Q: The target is the bacterial mRNA interferase YafQ: MLTPVYTRQFERDTKRMKKRGKNLDKLKIIIRSIVSEEPLDAIHRDHKLIGNWKGRRECHIETDWLLIYMVESDRVVFERTGTHSDLFQL

The starting binder is a nanobody, numbered sequentially along its chain: EVQLVESGGGLVKPGGSLRLSCAASGFTFSDYAMAWFRQAPGKEREFVSAIFTFGLTLYADSVKGRFTISRDNAKNSLYLQMNSLRAEDTAVYYCARYDYESEGGEPVEKDYWGQGTLVTVSS

In silico complex, binder last:
């Protein structure tokens, strides 16, 4: 089991997704799996990020709803959630 | 200045119950996820439970089904209801606000902890 940690931006991101009508129960299920160190279902396409996001992982809650997190030693940092546009806009 | 003050610890028999409280000040309490950690003598501090602003609660496997985390944003207070207490629950319990500031590459960790409250579970 990993110790869960989060960023303030992650909390703001979740509020925005709730306001857009997203079902936060989907997010909660994925977070519980990550904290418990349980494998994510292949449909979530969990993978490492590169470049400015090196060291982070990304998985898909829905096709265009992402979760960005970083696993360190015995803890996990939930950093961002949102659409591709929200997270990767130039 | 951020302050977290735990209370409610004490001596209790195995199988008993205890309710911990944490009074928070110096920040907008409702904007932050909160957690409980504990440290037994001679052991590393360990995660007990967390409550996120969007309603997610998480529990360590060792306390799941026995402990309940809750918060009252109007009172700036965090709670831990501990039921079915066991000797291995003996520890100092800490209220914590965990957050990181992301700076484009690496998280910046900021840890805020209370002074702790002692829970002793003994026959």
């Amino acid at each position: 089991m990993l110790t869960p940690v989060y960023t303030r931006q992650f909390e703001r991101d979740t509020k925005r997704m709730k306001k857009r009508g997203k079902n936060l129960d989907k997010l909660k299920i994925i977070i519980r799996s990550i904290v418990s160190e349980e494998p994510l279902d292949a449909i979530h396409r969990d993978h490492k990020l590169i470049g400015n996001w090196k060291g982070r992982r990304e998985c898909h809650i829905e096709t265009d709803w992402l979760l960005i997190y970083m696993v360190e030693s015995d803890r996990v940092v939930f950093e961002r959630t949102g659409t591709h546009s929200d997270l990767f806009q130039l | 200045e951020v302050q977290l003050v735990e209370s409610g610890g004490g001596l209790v028999k195995p199988g008993g119950s205890l309710r911990l409280s944490c009074a928070a000040s110096g920040f907008t309490f409702s904007d932050y996820a909160m957690a409980w950690f504990r440290q037994a003598p001679g052991k590393e501090r360990e995660f007990v439970s967390a409550i996120f602003t969007f309603g997610l609660t998480l529990y360590a496997d060792s306390v799941k089904g026995r402990f309940t985390i809750s918060r009252d944003n109007a009172k700036n207070s965090l709670y831990l209801q501990m039921n079915s207490l066991r000797a291995e629950d003996t520890a100092v319990y800490y209220c914590a606000r965990y957050d990181y500031e992301s700076e484009g590459g690496e998280p910046v960790e900021k840890d805020y902890w209370g002074q702790g409250t002692l829970v002793t579970v003994s026959s």

How does it sit?

A: All structures and binding effects here are computed predictions, not experimental measurements. In the binder's CDR2, Phe54, Leu56 and Leu58 lie against YafQ's helices, and Thr53 hydrogen-bonds to target Glu11. Ala33 of CDR1 and Tyr98 and Tyr100 of CDR3 meet the target strand around Val5 and Tyr6, while framework residues cover the target's N-terminus. This design is the first reference.

Q: What does T53H/L56K do?

A: It is predicted to be strongly deleterious. The reference has Thr53 bonded to target Glu11 and Leu56 against target Lys28, Ile31 and Arg32, whereas the variant has no reliable pose. Lysine may be repelled by those basic neighbors, though histidine could also fit poorly.

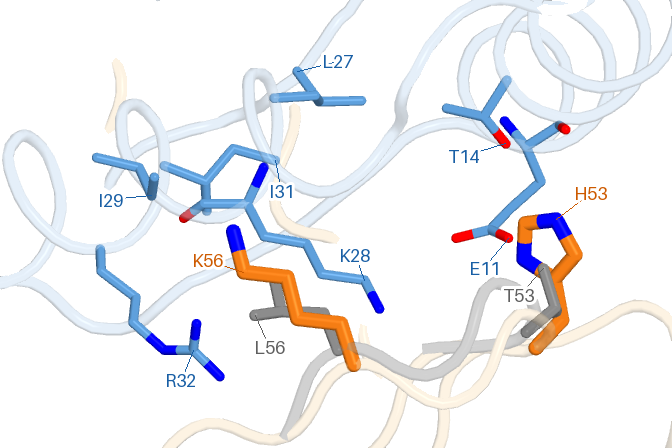
T53H/L56K is overlaid on the reference pose near target Glu11, Lys28 and Arg32, with old side chains gray, new ones orange and target residues blue. In every panel, a dashed line is a polar contact in that particular model; the text counts only contacts that most of the models share.

Q: And D99K/P107N, in CDR3?

A: The pair is computed to be unfavorable. Asp99 only grazes target Arg8, as Pro107 does target Glu72. The variant cannot be placed with confidence, and such slight contacts explain little.

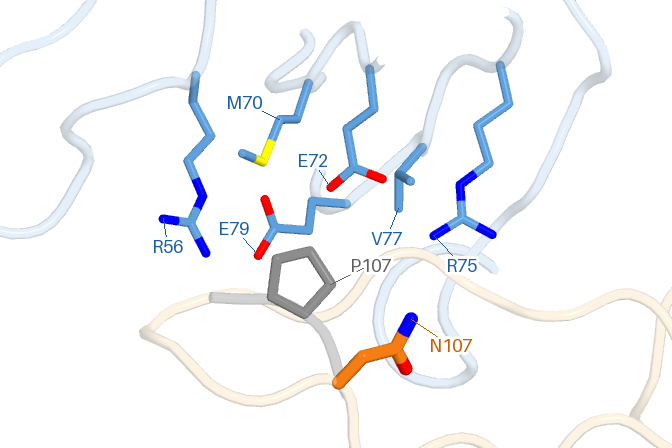
P107N is overlaid on the reference pose near target Glu72, Arg75 and Glu79.

Q: What about F54Y?

A: It is predicted to be highly deleterious. Phe54 nestles among target Phe10, Thr14, Leu24, Lys28 and Ile31, and tyrosine yields no dependable pose. This largely nonpolar pocket probably cannot accommodate the added hydroxyl.

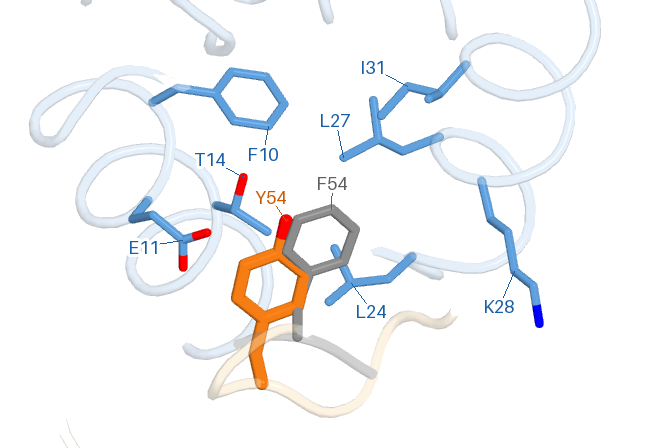
F54Y is shown among target Phe10, Thr14, Leu24 and Ile31.

Q: How does Y32D/L56A fare?

A: This design is computed to be very unfavorable, and its placement is uncertain. Tyr32 only brushes target Tyr6 and Arg8, while Leu56 covers the helix around target Ile31. Alanine would plausibly lose that packing, but neither mutation is tested alone.

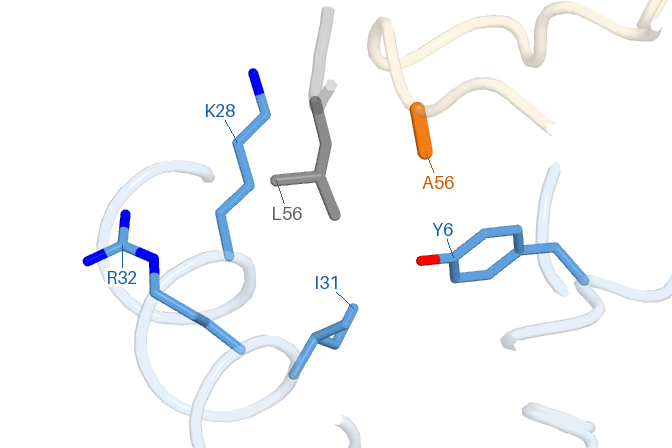
L56A is shown beside target Lys28, Ile31 and Arg32.

Q: What happens with A33Q?

A: The predicted effect is strongly deleterious. Ala33 rests on target Tyr6 and hydrogen-bonds to it through the backbone. With glutamine no convincing pose emerges, perhaps because its polar amide lacks suitable partners there.

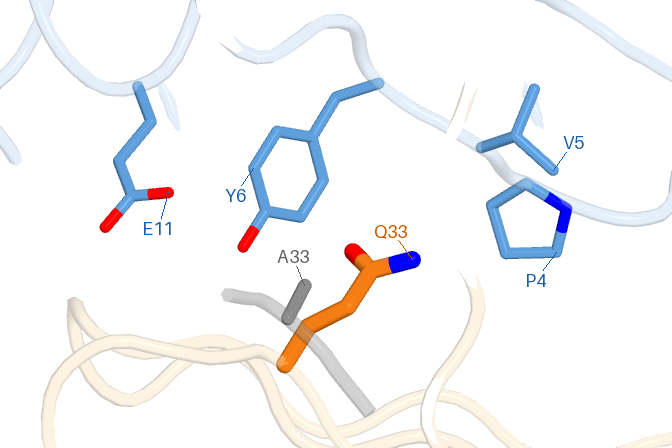
A33Q is shown near target Val5, Tyr6 and Glu11.

Q: And D31Y/Y100L?

A: Together they are computed to be very unfavorable. Asp31 scarcely reaches target Glu11, and Tyr100 lies over target Val5, Thr7 and Val77. Without a trustworthy pose for the variant, the cause remains open.

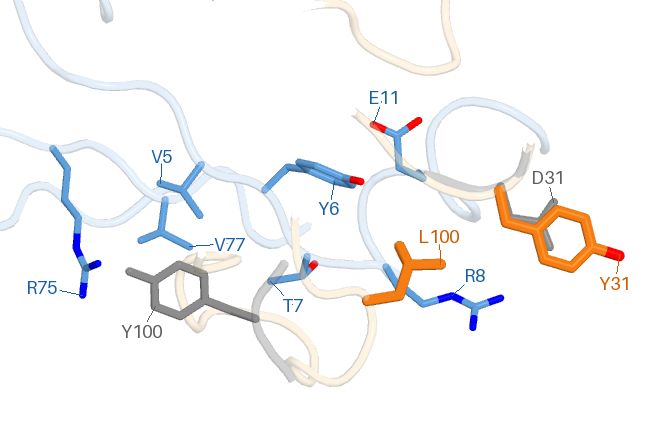
D31Y/Y100L is overlaid on the reference pose near target Val5, Thr7, Glu11 and Val77.

Q: What does A33M do?

A: It is predicted to be strongly beneficial, and this design becomes the reference. Methionine keeps alanine's contacts with target Tyr6 and also reaches Val5, suggesting that a flexible nonpolar chain fills spare room. Elsewhere, binder Asp31 gains a salt bridge to target Lys15, binder Phe52 meets target Ile31, and binder Phe54 adds a backbone hydrogen bond to target Lys28.

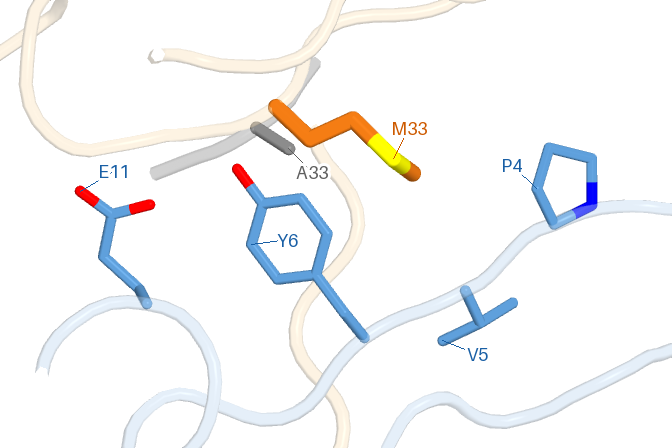
A33M is shown near target Pro4, Val5 and Tyr6.

Q: How about F52Y/Y59F?

A: That pair is computed to be highly unfavorable, with no reliable pose. Phe52 sits among target Pro4, Tyr6, Ile31 and Phe78, while Tyr59 only skims target Met1. Burying a hydroxyl at position 52 seems the likelier problem.

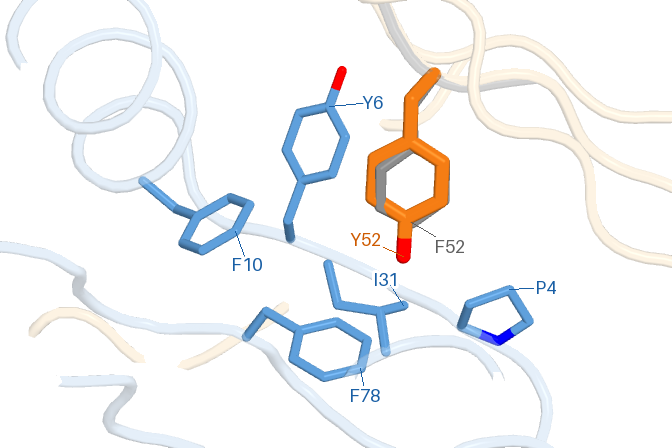
F52Y is overlaid on the reference pose among target Pro4, Tyr6, Ile31 and Phe78.

Q: What comes of Y100L/S102Y?

A: It is computed to be favorable, and both mutations enter the reference. Leu100 keeps tyrosine's packing on target Val5 and Val77, trades Arg75 for Thr7, and forms backbone-to-backbone hydrogen bonds with target Tyr6 and Arg8. Where Ser102 hardly reached the target, Tyr102 lies against Thr7 and Glu79 and hydrogen-bonds to the latter. Leucine may let the loop settle closer while tyrosine extends its reach. Y100L is evidently tolerated in this setting, but the credit cannot be divided.

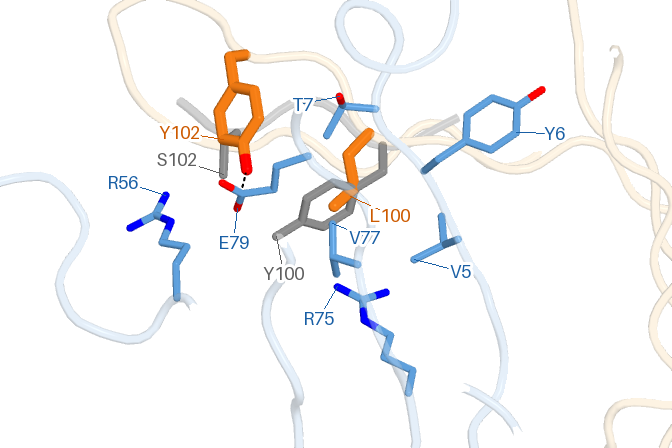
Y100L/S102Y is shown with target Val5, Thr7, Val77 and Glu79.

Q: And F52Y/Y59N?

A: The prediction is strongly deleterious. Phe52's nonpolar cluster and Tyr59's glancing contact with target Met1 give way to an uncertain pose. Both designs carrying F52Y fare badly, which points toward the hydroxyl without isolating it.

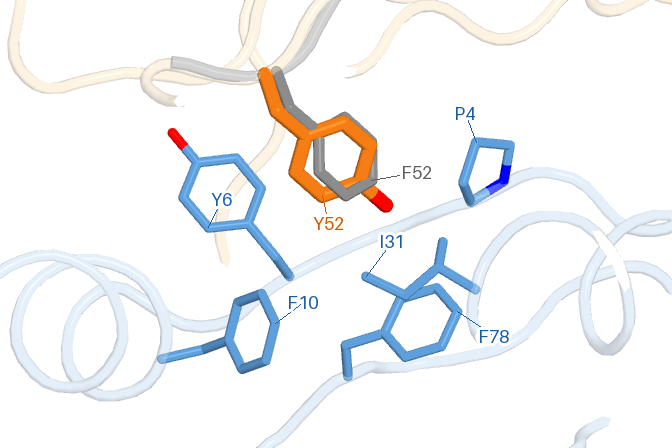
F52Y is shown with target Pro4, Tyr6, Ile31 and Phe78.

Q: What about D31Y/M33W?

A: It is computed to be very unfavorable. Tyr31 keeps the backbone hydrogen bond to target Arg8 but loses aspartate's salt bridge to Lys15. Trp33 still covers target Val5 and Tyr6 and reaches Glu11, yet binder Phe52 loses target Ile31 and Phe78. The bulky indole may wedge the surfaces apart.

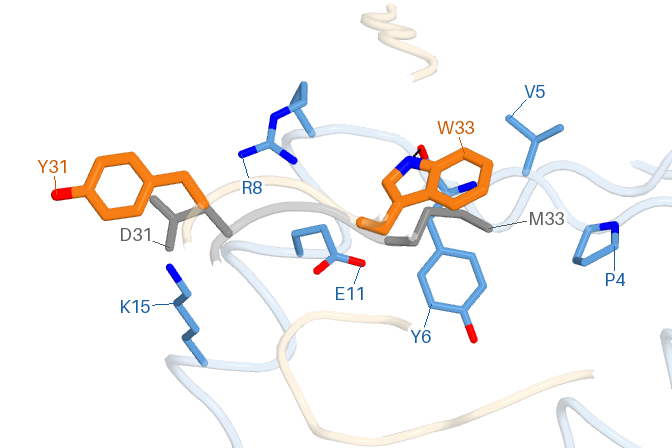
D31Y/M33W is shown near target Tyr6, Arg8, Glu11 and Lys15.

Q: What does M33A do in this background?

A: Returning to alanine is predicted to be highly deleterious. The contacts with target Tyr6 survive, but Val5 is lost, and binder Phe52 parts from target Pro4, Ile31 and Phe78. Methionine therefore appears to support its neighbor's packing as well as supplying its own.

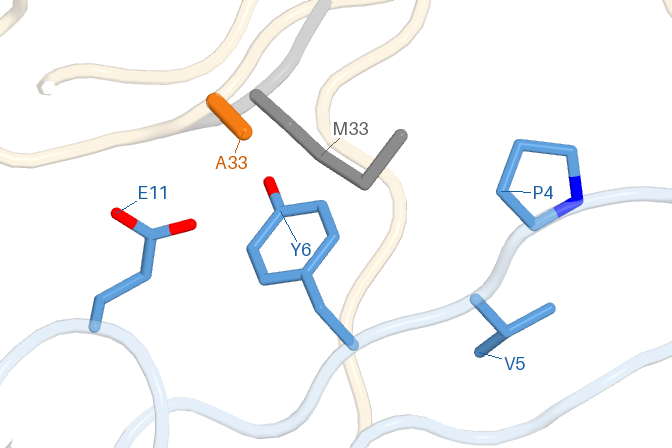
M33A is shown beside target Pro4, Val5 and Tyr6.

Q: And M33V/Y102H?

A: This design is computed to be strongly unfavorable. Val33 holds target Tyr6 but not Val5, and His102 makes no lasting contact where tyrosine engaged target Thr7 and Glu79. Binder Phe52 again loses packing. Both replacements may simply be too short.

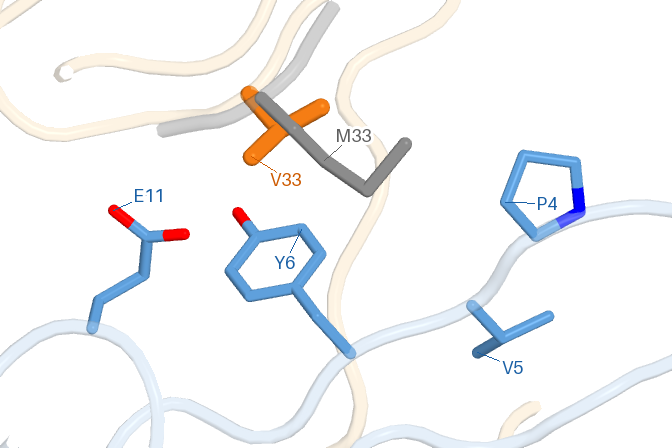
M33V is shown near target Val5 and Tyr6.

Q: How does Y98R/P107L fare?

A: It is predicted to be beneficial and becomes the reference. Leu107 lies against target Thr7 and Glu79, where proline had no stable contact, and binder Tyr102 gains target Gln9. Arg98 gives up tyrosine's packing on target Val5 and its hydrogen bond to the Pro4 backbone, and sits near the like-charged target Arg75. That looks costly, so leucine plausibly supplies the gain, though no design separates the two.

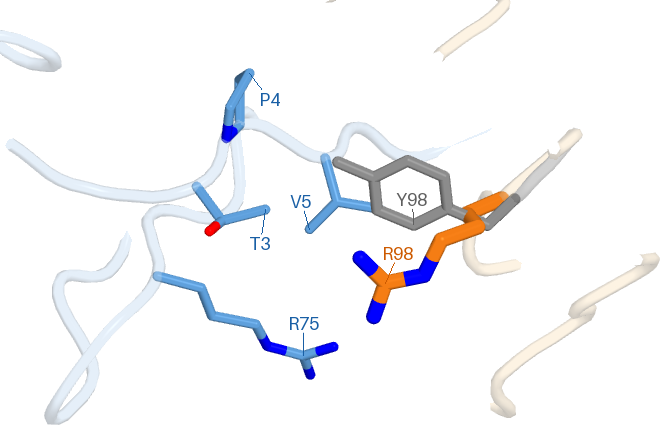
Y98R is shown with target Pro4, Val5 and Arg75.

Q: What about Y32E/F52L?

A: The computed effect is very unfavorable. Glu32 replaces tyrosine's packing on target Arg8 with a salt bridge, but Leu52 retains only target Tyr6 from phenylalanine's cluster. Binder Asp31 and Met33 also lose their backbone hydrogen bonds. The new charge pairing apparently cannot offset those losses.

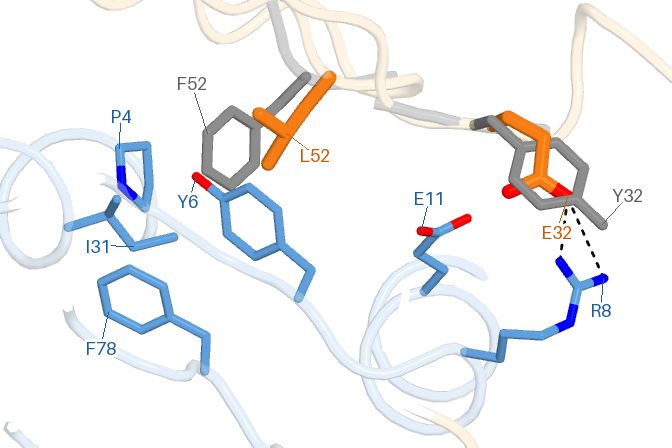
Y32E/F52L is shown among target Tyr6, Arg8, Ile31 and Phe78.

Q: And T53S/D99V?

A: It is predicted to be neutral, so the reference stays. Ser53 keeps the hydrogen bond to target Glu11 without threonine's packing, and Val99 adds target Thr7 to aspartate's contacts with Tyr6 and Arg8. Binder Asp31 and Phe52 lose some contacts, so gains and losses may cancel.

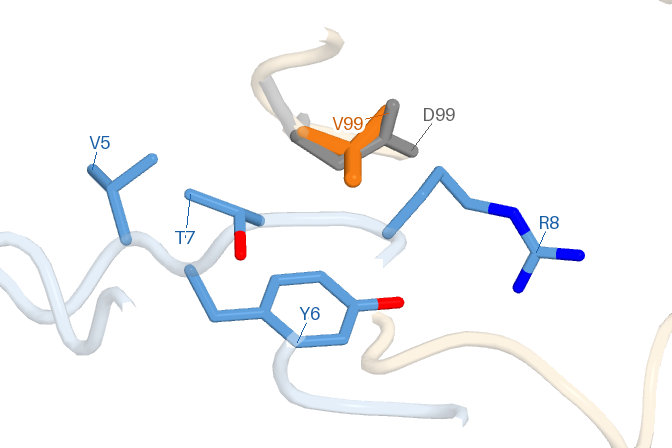
D99V is shown beside target Tyr6, Thr7 and Arg8.

Q: What does G104N/K110E do?

A: It is computed to make little difference and is not carried forward. Neither position touches the target steadily, before or after. Binder Glu101 gains a salt bridge to target Arg12, without evident benefit.

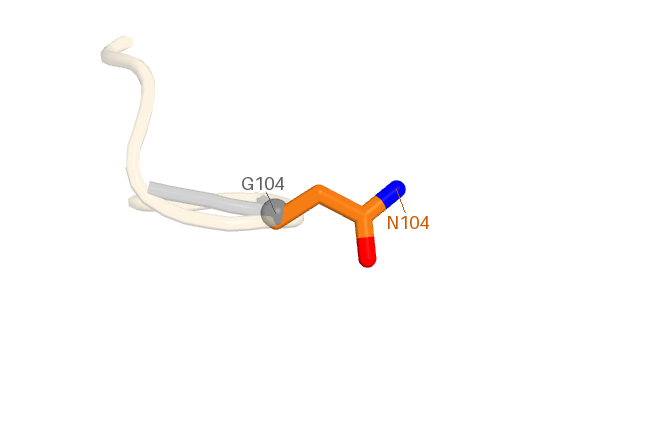
G104N is shown with no target residue near enough to draw.

Q: How about D31E/F54Y?

A: The pair is predicted to be strongly deleterious, and the binder adopts a different pose. Residue 31 leaves target Arg8 and Lys15 for Ile50, while residue 54 leaves the helical pocket and merely grazes target His84. Since F54Y alone is also deleterious, it is the likelier cause.

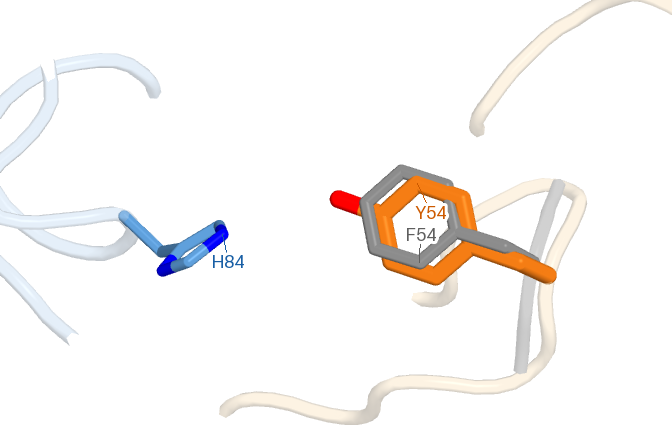
F54Y is shown near target His84, with the reference binder overlaid on the new pose.

Q: Which design is best overall?

A: The one carrying A33M/Y98R/Y100L/S102Y/P107L, which has a confidently modelled interface and is computed to be far more favorable than the start: EVQLVESGGGLVKPGGSLRLSCAASGFTFSDYMMAWFRQAPGKEREFVSAIFTFGLTLYADSVKGRFTISRDNAKNSLYLQMNSLRAEDTAVYYCARRDLEYEGGELVEKDYWGQGTLVTVSS

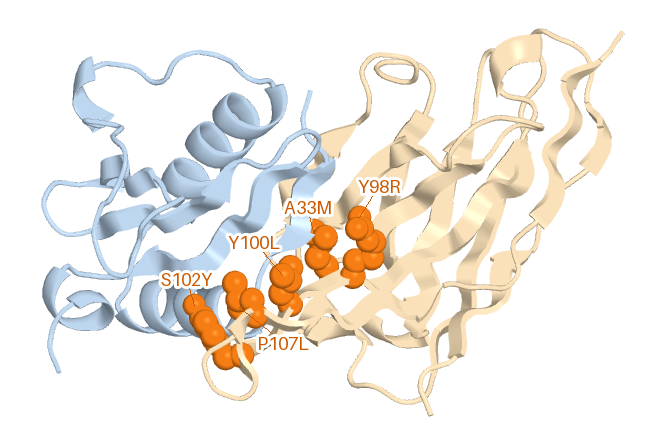
The whole complex shows the target in pale blue and the binder in pale orange, with side chains that differ from the start as orange spheres.

Q: What does this target want from a binder?

A: The predictions favor a nonpolar core: phenylalanine at binder position 54 between the helices, another at 52 against target Tyr6, Ile31 and Phe78, and leucines at 56 and 58 alongside. At binder position 33 they prefer methionine to the smaller, polar or bulkier residues tried.

In CDR3 they favor Leu100 paired with Tyr102, and Leu107 introduced with Arg98, giving backbone hydrogen bonds along the target strand and coverage of target Thr7 and Glu79. Around the edge, the favored design keeps Asp31 for target Lys15, a small hydroxyl side chain at 53 for target Glu11, and Glu109 for target Arg75.

They argue most directly against tyrosine at 54 and against giving up Met33. On the evidence of paired mutations, they also disfavor tyrosine or leucine at 52, lysine or alanine at 56, and tyrosine at 31.